Q: The target is an Htaa domain-containing protein from Streptomyces, possibly a single domain of it: MAAAVLAAVPMAGTSTALAPAGAGDPAPRTERTAAASPVGRWALKVSFEGRTYDSTVQFTPGGTAFIVGGGAGSWSRTGDGRFTFRIAEPVWGSQGDYLGRVSVDQSARLTGDTFTSSGVSRQYDADDVLVRSVQAHDTGTRS

The starting binder is a nanobody, numbered sequentially along its chain: EVQLVESGGGLVQAGGSLRLSCVASGITSGGGRMAWYRQPPGNERDWVATIARFFWAYADSVKGRFTVSRDNAKNTLYLQMNSLEPEDTATYYCWDDDTKIWGQGTLVTVSS

A model of the two together, with the target as the first chain:
């Protein structure tokens, strides 16, 4: 039973872009609550293959995404209440040697102060060869 | 202060199994990068296995025989060692990459 190494990488996904604000200053639609934007700090529960992990992710107004104490990448809106994020996490040995990386790709739907997402995470070795892929599902709570 | 304490080492016959534990106390990252290293008598400390969120990797010499795992609720890192060989004889150390702290080590002796 060799192949059942538990990989820790969410499934990738994308959604349709958010509708832009209307031209000519349509007054009622220019203000959205903070809950309509992924910008901010989120406590995550990440689930894959019967395991659950806690994580904290930050989305910036400029489109940067990072795991607190971990990797970094980008996020972007893909539709009304929908966004994607992609995070790269390098893994280092005790002497600073590169052991490989994780690529996290998630497609998310925002509802109030929570989001849910699904996607693929991929582990690469030190030669950038794909080792495994895992589908994962996240729930995020604004923190 | 963060401390790492390994246990589970001992004397085992070749072909046998052992499970090592590393309990972290103090501030933990809750899923940070942790690893097992080993130091054979008279030699340098060698990498054995690393586990991080979404990442597992092993040295070639232990692939298929050793399994690294983690119980976040207990702040405990495990190393399941199967099909042990005399060349696996070493002091095994736990490493937490976030704090750069080593454990004190646990001795594994594999006899022929």
């Amino acid at each position: 039973m060799a192949a059942a190494v538990l990989a820790a990488v969410p499934m990738a996904g994308t959604s349709t872009a958010l509708a832009p604000a209307g031209a000519g200053d349509p007054a009622p639609r220019t203000e959205r609550t903070a809950a309509a934007s992924p910008v901010g700090r989120w406590a995550l529960k990440v689930s894959f293959e019967g395991r659950t992990y806690d994580s904290t992710v930050q989305f910036t107004p400029g489109g940067t995404a990072f795991i607190v104490g971990g990797g970094a990448g980008s996020w972007s809106r893909t539709g009304d209440g929908r966004f994607t994020f992609r995070i790269a996490e390098p893994v280092w040995g005790s002497q600073g040697d590169y052991l490989g990386r994780v690529s996290v790709d998630q497609s998310a739907r925002l509802t109030g102060d929570t989001f849910t997402s699904s996607g693929v995470s991929r582990q690469y070795d030190a030669d950038d060869v794909l080792v495994r892929s895992v589908q994962a599902h996240d729930t995020g709570t604004r923190s | 202060e963060v401390q790492l304490v390994e246990s589970g080492g001992g004397l085992v016959q070749a072909g046998g199994s052992l499970r090592l534990s590393c309990v972290a106390s103090g501030i933990t990252s809750g899923g940070g990068r942790m690893a097992w290293y080993r130091q054979p008598p008279g030699n340098e400390r060698d990498w054995v296995a690393t586990i991080a969120r979404f990442f597992w990797a092993y040295a070639d010499s232990v692939k298929g025989r050793f399994t690294v795992s983690r119980d976040n609720a207990k702040n405990t890192l495990y190393l399941q060692m199967n099909s042990l060989e005399p060349e696996d004889t070493a002091t095994y150390y736990c490493w937490d990459d976030d704090t750069k702290i080593w454990g004190q080590g646990t001795l594994v002796t594999v006899s022929s």

Where do they meet?

A: Mostly on the target's strands. The binder's CDR2 lays Phe54, Phe55 and Trp56 on a largely hydrophobic surface including target Phe48, Val91, Leu99 and Val102. Binder Tyr37, Trp95 and Trp102 gather around Ser94 in a target loop. All structures and binding outcomes here are computed from models, not measured.

Q: Binder Thr50, Arg53 and Phe54, all in CDR2, touch target Leu99, Ser55 and the Phe48 patch, respectively. Do Thr50Val, Arg53Ile and Phe54Ile favour complex formation?

A: It is predicted to be strongly disfavoured. The binder shifts, with Val50 reaching target Val91, Ile53 meeting Tyr53, and Ile54 keeping Phe48 but leaving Val46, Val102 and Val104. No single edit can be blamed.

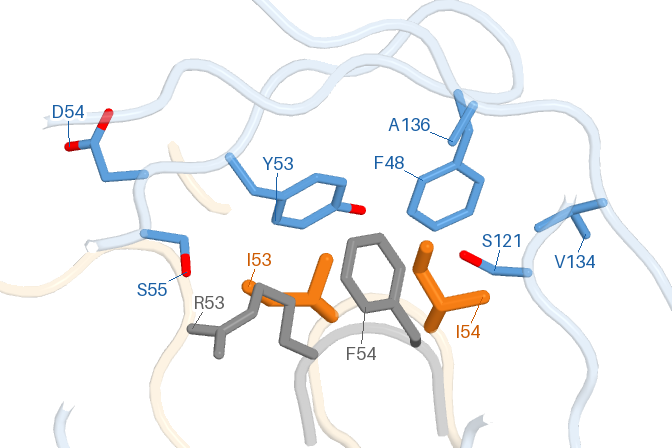
Phe54Ile and Arg53Ile near target Phe48, Tyr53 and Val134, with old side chains gray, new ones orange and target residues blue. Here and below, any dashes link polar atoms that lie close in one sampled model; the description keeps to bonds found in a majority of the models.

Q: At the same positions, how is binding affected by Thr50Leu, Arg53Asn and Phe54Tyr?

A: Very negatively, in the prediction. No reliable binding arrangement emerges, so contacts cannot explain it.

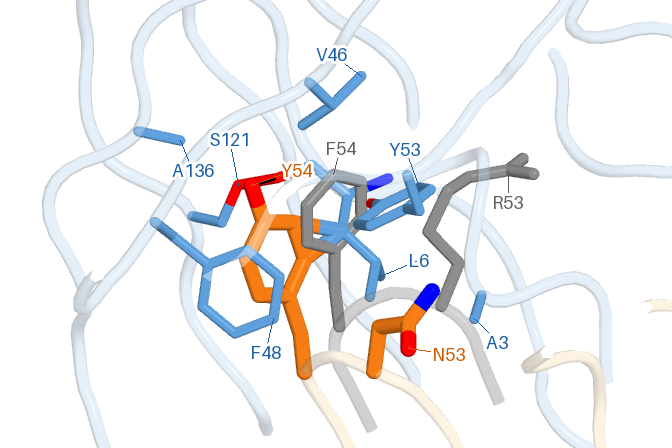
Phe54Tyr and Arg53Asn near target Val46, Phe48 and Tyr53.

Q: Predict the outcome of Phe54Val with Trp95His, which replaces a CDR3 ring resting on target Ser94.

A: Complex formation is predicted to be heavily disfavoured. Val54 still reaches the hydrophobic patch, but His95 finds no lasting partner, and binder Trp102 leaves Ser94 as the pose moves. The large ring may support that cluster.

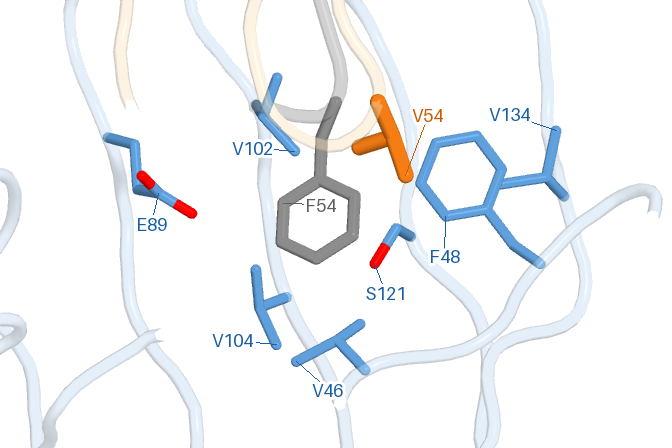
Phe54Val among target Phe48, Val102 and Val134.

Q: Binder Gly30, in CDR1, grazes target Asp54. Does Gly30Tyr with Trp95Lys make a weaker binder?

A: Yes, much weaker, as modelled. Tyr30 gains nothing and Lys95 makes no stable contact. The binder moves, losing Trp102's contact with target Ser94 and Tyr37's hydrogen bond to its backbone, again suggesting that Trp95 steadies this corner.

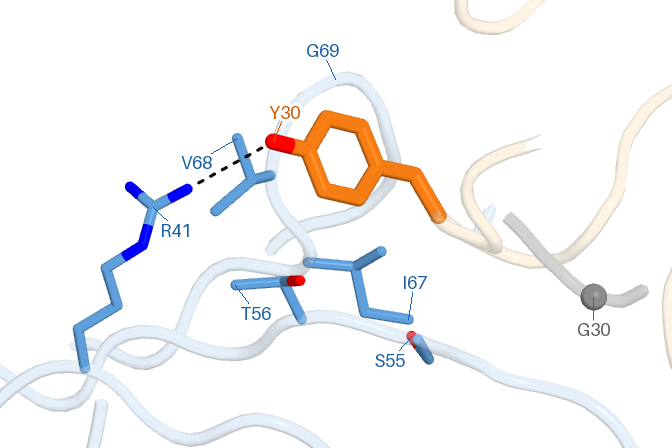
Gly30Tyr near target Ser55, Ile67 and Val68, with the old binder superimposed on the new pose.

Q: Binder Phe55 lies against target Val91, Leu99, Gly100, Val102 and Gln123. Trp56 touches target Phe48 and Arg132, and its backbone hydrogen-bonds to Gln123 and Arg132. Do Arg53Tyr, Phe55His and Trp56Tyr favour the complex?

A: They are computed to disfavour it greatly, leaving no dependable pose. Polar histidine may suit Phe55's greasy seat poorly.

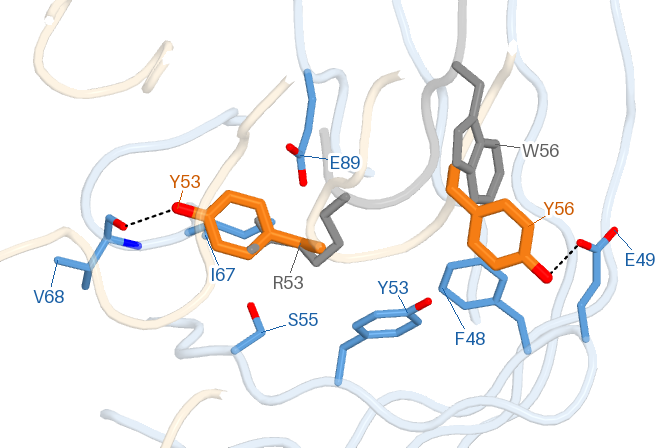
Arg53Tyr and Trp56Tyr near target Phe48, Tyr53 and Glu89.

Q: How do Arg53Lys, Phe54Tyr and Phe55Asn, in that same loop, affect binding?

A: Negatively, by prediction. The binder repositions, Tyr54 hydrogen-bonds to target Asp138, and Lys53 makes only glancing contacts. Asn55 retains just Val102, so lost hydrophobic coverage probably outweighs the new bond.

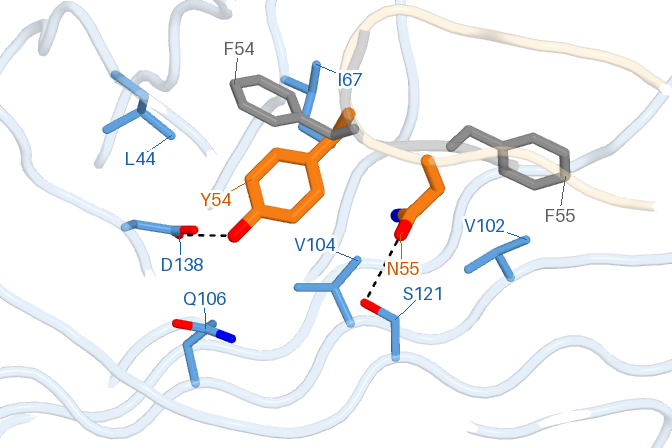
Phe54Tyr and Phe55Asn near target Leu44, Val102 and Asp138, with the old binder superimposed on the new pose.

Q: Predict the outcome of Phe54Glu and Phe55Val, replacing both rings on the hydrophobic surface.

A: Formation is predicted to be sharply disfavoured, and the binder's placement is uncertain. Burying a charge while shrinking its neighbour is plausibly costly.

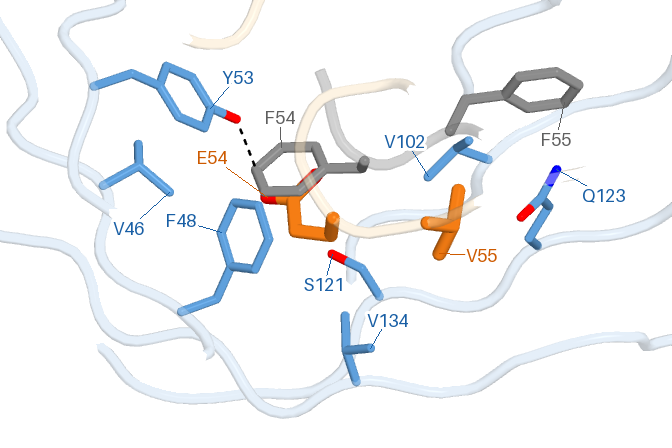
Phe54Glu and Phe55Val near target Phe48, Val102 and Gln123.

Q: Binder Asp97, in CDR3, only brushes target Trp92, while Arg53 rests on Ser55. Do Arg53Ser and Asp97Met weaken binding?

A: It is expected to be about equivalent, so the starting design remains the running best. In a shifted pose, Met97 lies against target Val91 and Trp92, while Ser53 hardly engages. Gains and losses may cancel.

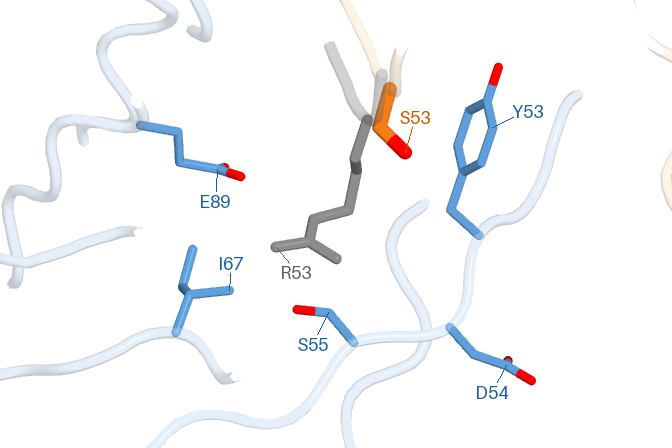
Arg53Ser near target Tyr53, Ser55 and Glu89.

Q: Neither binder Gly31 in CDR1 nor Ile51 in CDR2 has a steady target contact. Do Gly31Gln and Ile51Thr favour the complex?

A: They are predicted to favour it, and this variant becomes the running best. Gln31 hydrogen-bonds to the backbone of target Val68, while Thr51 stays uninvolved. The pose adjusts, bringing binder Asn72 against target Tyr53. Glutamine's reach may help, though the edits are not separated.

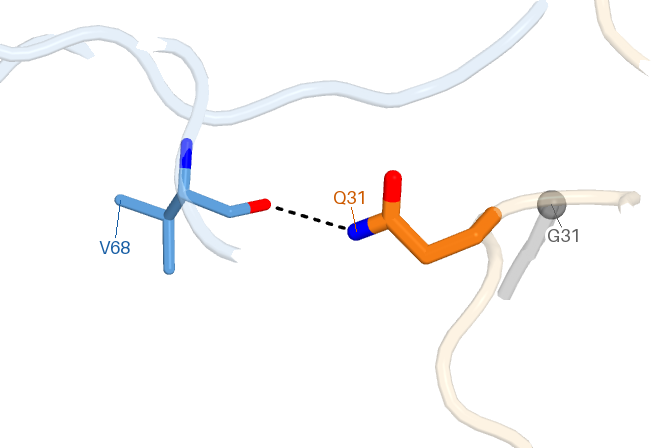
Gly31Gln beside target Val68.

Q: With those carried forward, binder Phe54 and Phe55 still cover the hydrophobic surface, and Ala57 has no lasting contact. How is binding affected by Phe54Leu, Phe55Ala and Ala57Asn?

A: Very negatively, according to the model, which finds no trustworthy pose. Alanine probably cannot fill Phe55's place.

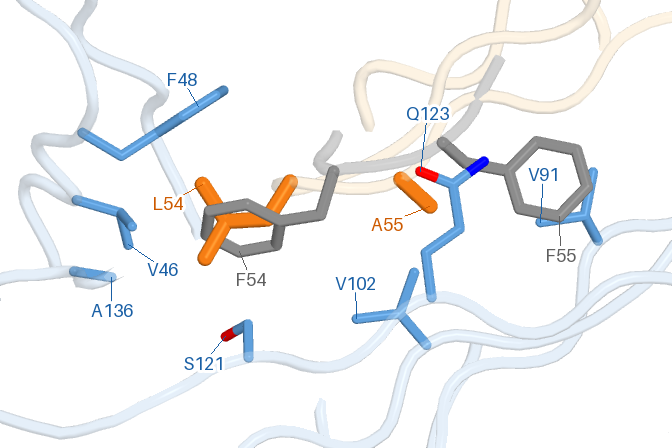
Phe54Leu and Phe55Ala near target Phe48, Val91 and Val102.

Q: In the binder's CDR1, Thr28 has no steady partner and Gly30 skims target Asp54. Predict the outcome of Thr28Arg and Gly30Ile.

A: Formation is predicted to be disfavoured. Neither newcomer holds the target. Binder Gln31 gains contacts, but Arg33 and Tyr37 lose hydrogen bonds to the backbones of target Gly69 and Ser94. The effect seems indirect, perhaps through loop shape.

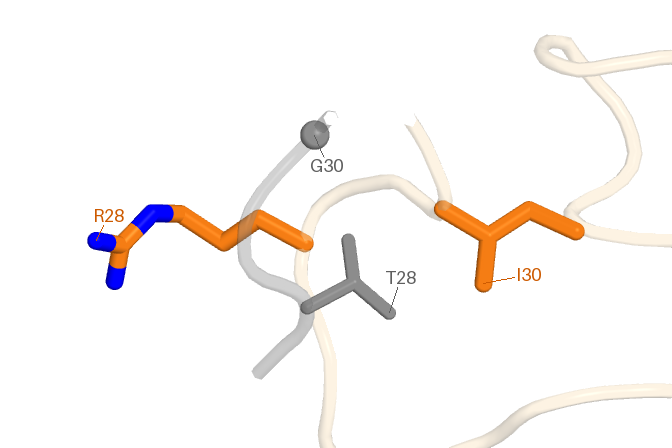
Gly30Ile and Thr28Arg, with the old binder superimposed on the new pose and no target residue close enough to draw.

Q: Binder Arg53 now touches target Tyr53 and hydrogen-bonds to Ser55 and the Asp54 backbone. Do Arg53Phe, Phe54Val and Phe55Asn make a weaker binder?

A: Yes, far weaker, by prediction. The loop resettles, with backbone hydrogen bonds from Phe53 and Val54 to target Glu89, but Asn55 gives up the Val91 and Leu99 surface. The new bonds apparently cannot compensate.

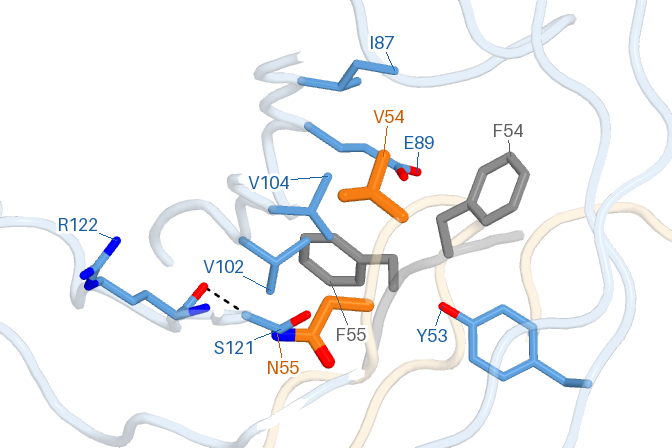
Phe54Val and Phe55Asn near target Tyr53, Glu89 and Val102, with the old binder superimposed on the new pose.

Q: Binder Arg33, in CDR1, bonds to target Gly69's backbone, and Ala52, in CDR2, grazes Val91. Do Arg33Met, Ala52Ile and Phe54Leu favour the complex?

A: They are modelled as disfavouring it. Ile52 rests on target Val91 and Leu54 keeps Phe48, but Leu54 leaves Val102 and methionine cannot supply arginine's hydrogen bond. Either loss could matter.

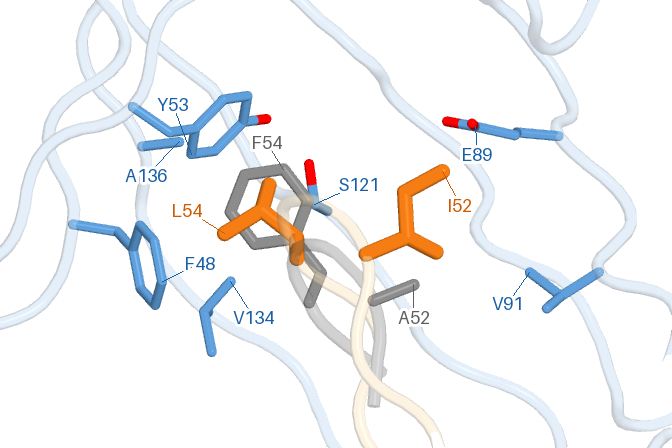
Phe54Leu and Ala52Ile near target Phe48, Val91 and Val134.

Q: Binder Trp56 still touches target Phe48 and Arg132, and Arg53 has its hydrogen bonds. How do Arg53Pro and Trp56Leu affect binding?

A: Hardly at all, in the prediction, so the running best stands. Pro53 keeps target Tyr53, and Leu56 keeps the backbone bond to Gln123. Neither original side chain seems essential.

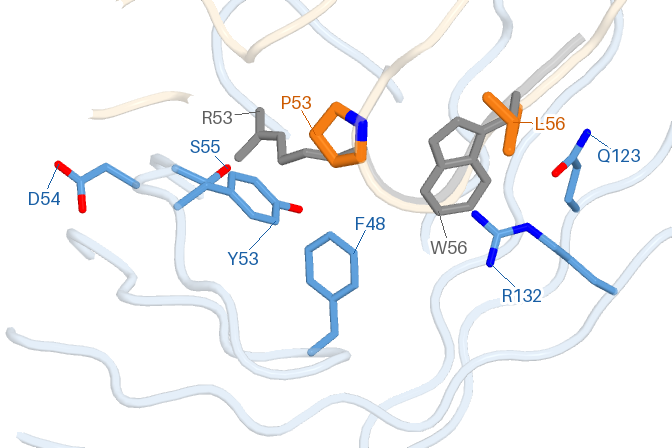
Arg53Pro and Trp56Leu near target Phe48, Tyr53 and Gln123.

Q: Predict the outcome of Arg53His, beside target Tyr53 and Ser55, with Ala57Val at a previously idle position.

A: Formation is predicted to be disfavoured. His53 bonds to target Glu89, and Val57 meets Val91 and Gln123. However, the pose shifts, binder Phe54 leaves target Phe48, and Tyr37 loses a bond to Ser94. Disturbing those anchors probably costs more than is gained.

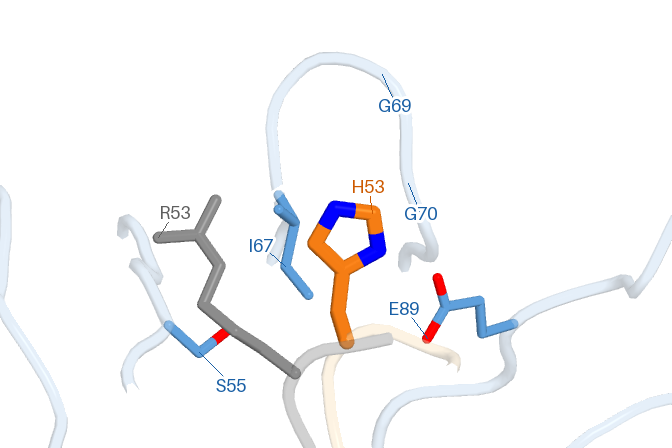
Arg53His near target Ser55, Ile67 and Glu89, with the old binder superimposed on the new pose.

Q: Binder Phe54 and Trp56 both touch target Phe48, and Asp97 just reaches Trp92. Do Phe54Ile, Trp56Ile and Asp97Tyr make a weaker binder?

A: Stronger, in fact, as predicted, giving a new running best. Ile54 nestles among target Phe48, Tyr53, Val102 and Val134, and its backbone bonds to Arg132. Ile56 keeps the Gln123 bond, Tyr97 lies against Trp92, and binder Arg53 forms a salt bridge with Glu89. Aromatic packing on Trp92 may help, but credit cannot be divided. Phe54Ile also appeared in a much poorer variant, so its value may depend on context.

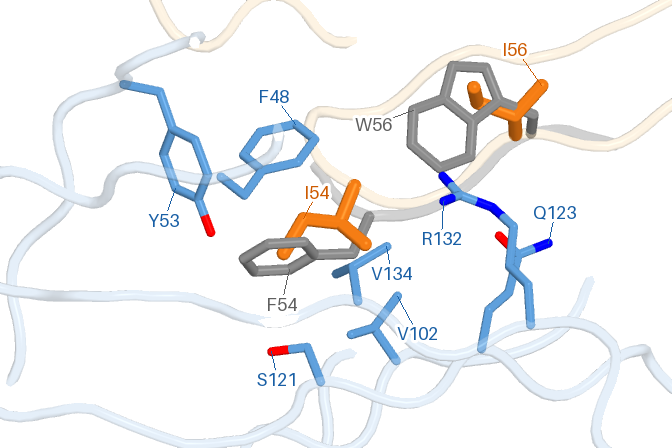
Phe54Ile and Trp56Ile near target Phe48, Gln123, Arg132 and Val134.

Q: Which design is best overall?

A: That one, carrying Gly31Gln, Ile51Thr, Phe54Ile, Trp56Ile and Asp97Tyr. It is predicted to bind far better than the start, with a confidently modelled interface: EVQLVESGGGLVQAGGSLRLSCVASGITSGQGRMAWYRQPPGNERDWVATTARIFIAYADSVKGRFTVSRDNAKNTLYLQMNSLEPEDTATYYCWDYDTKIWGQGTLVTVSS

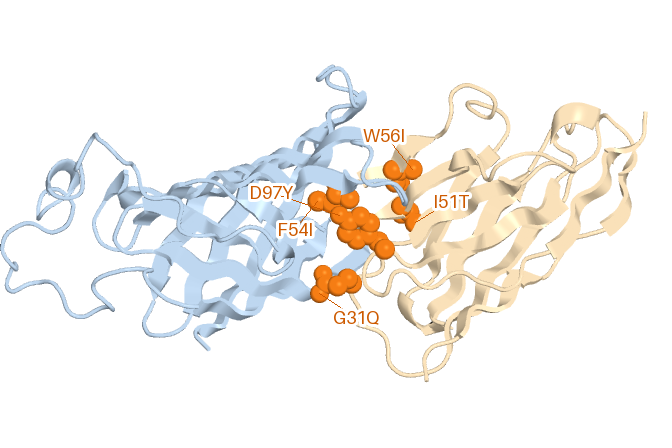
The final complex, target pale blue and binder pale orange, with side chains that differ from the start as orange spheres.

Q: What does this target want from a binder?

A: The predictions favour a hydrophobic CDR2 core: Phe55 across target Val91, Leu99 and Val102, and isoleucine or phenylalanine at binder position 54 against Phe48. Position 56 can be aliphatic, keeping its backbone bond to target Gln123. Position 53 tolerates serine or proline, though the best design's arginine pairs with target Glu89.

They also favour keeping binder Tyr37, Trp95 and Trp102 around target Ser94, and Trp47 on Leu99. Tyr97 against target Trp92 and the polar Gln31 and Thr51 belong to improved variants, without individual proof.

Avoid small or polar replacements for binder Phe55, polar ones for Phe54, losing Trp95, and bulk at Gly30. Each accompanies poorer predictions, though always alongside other edits.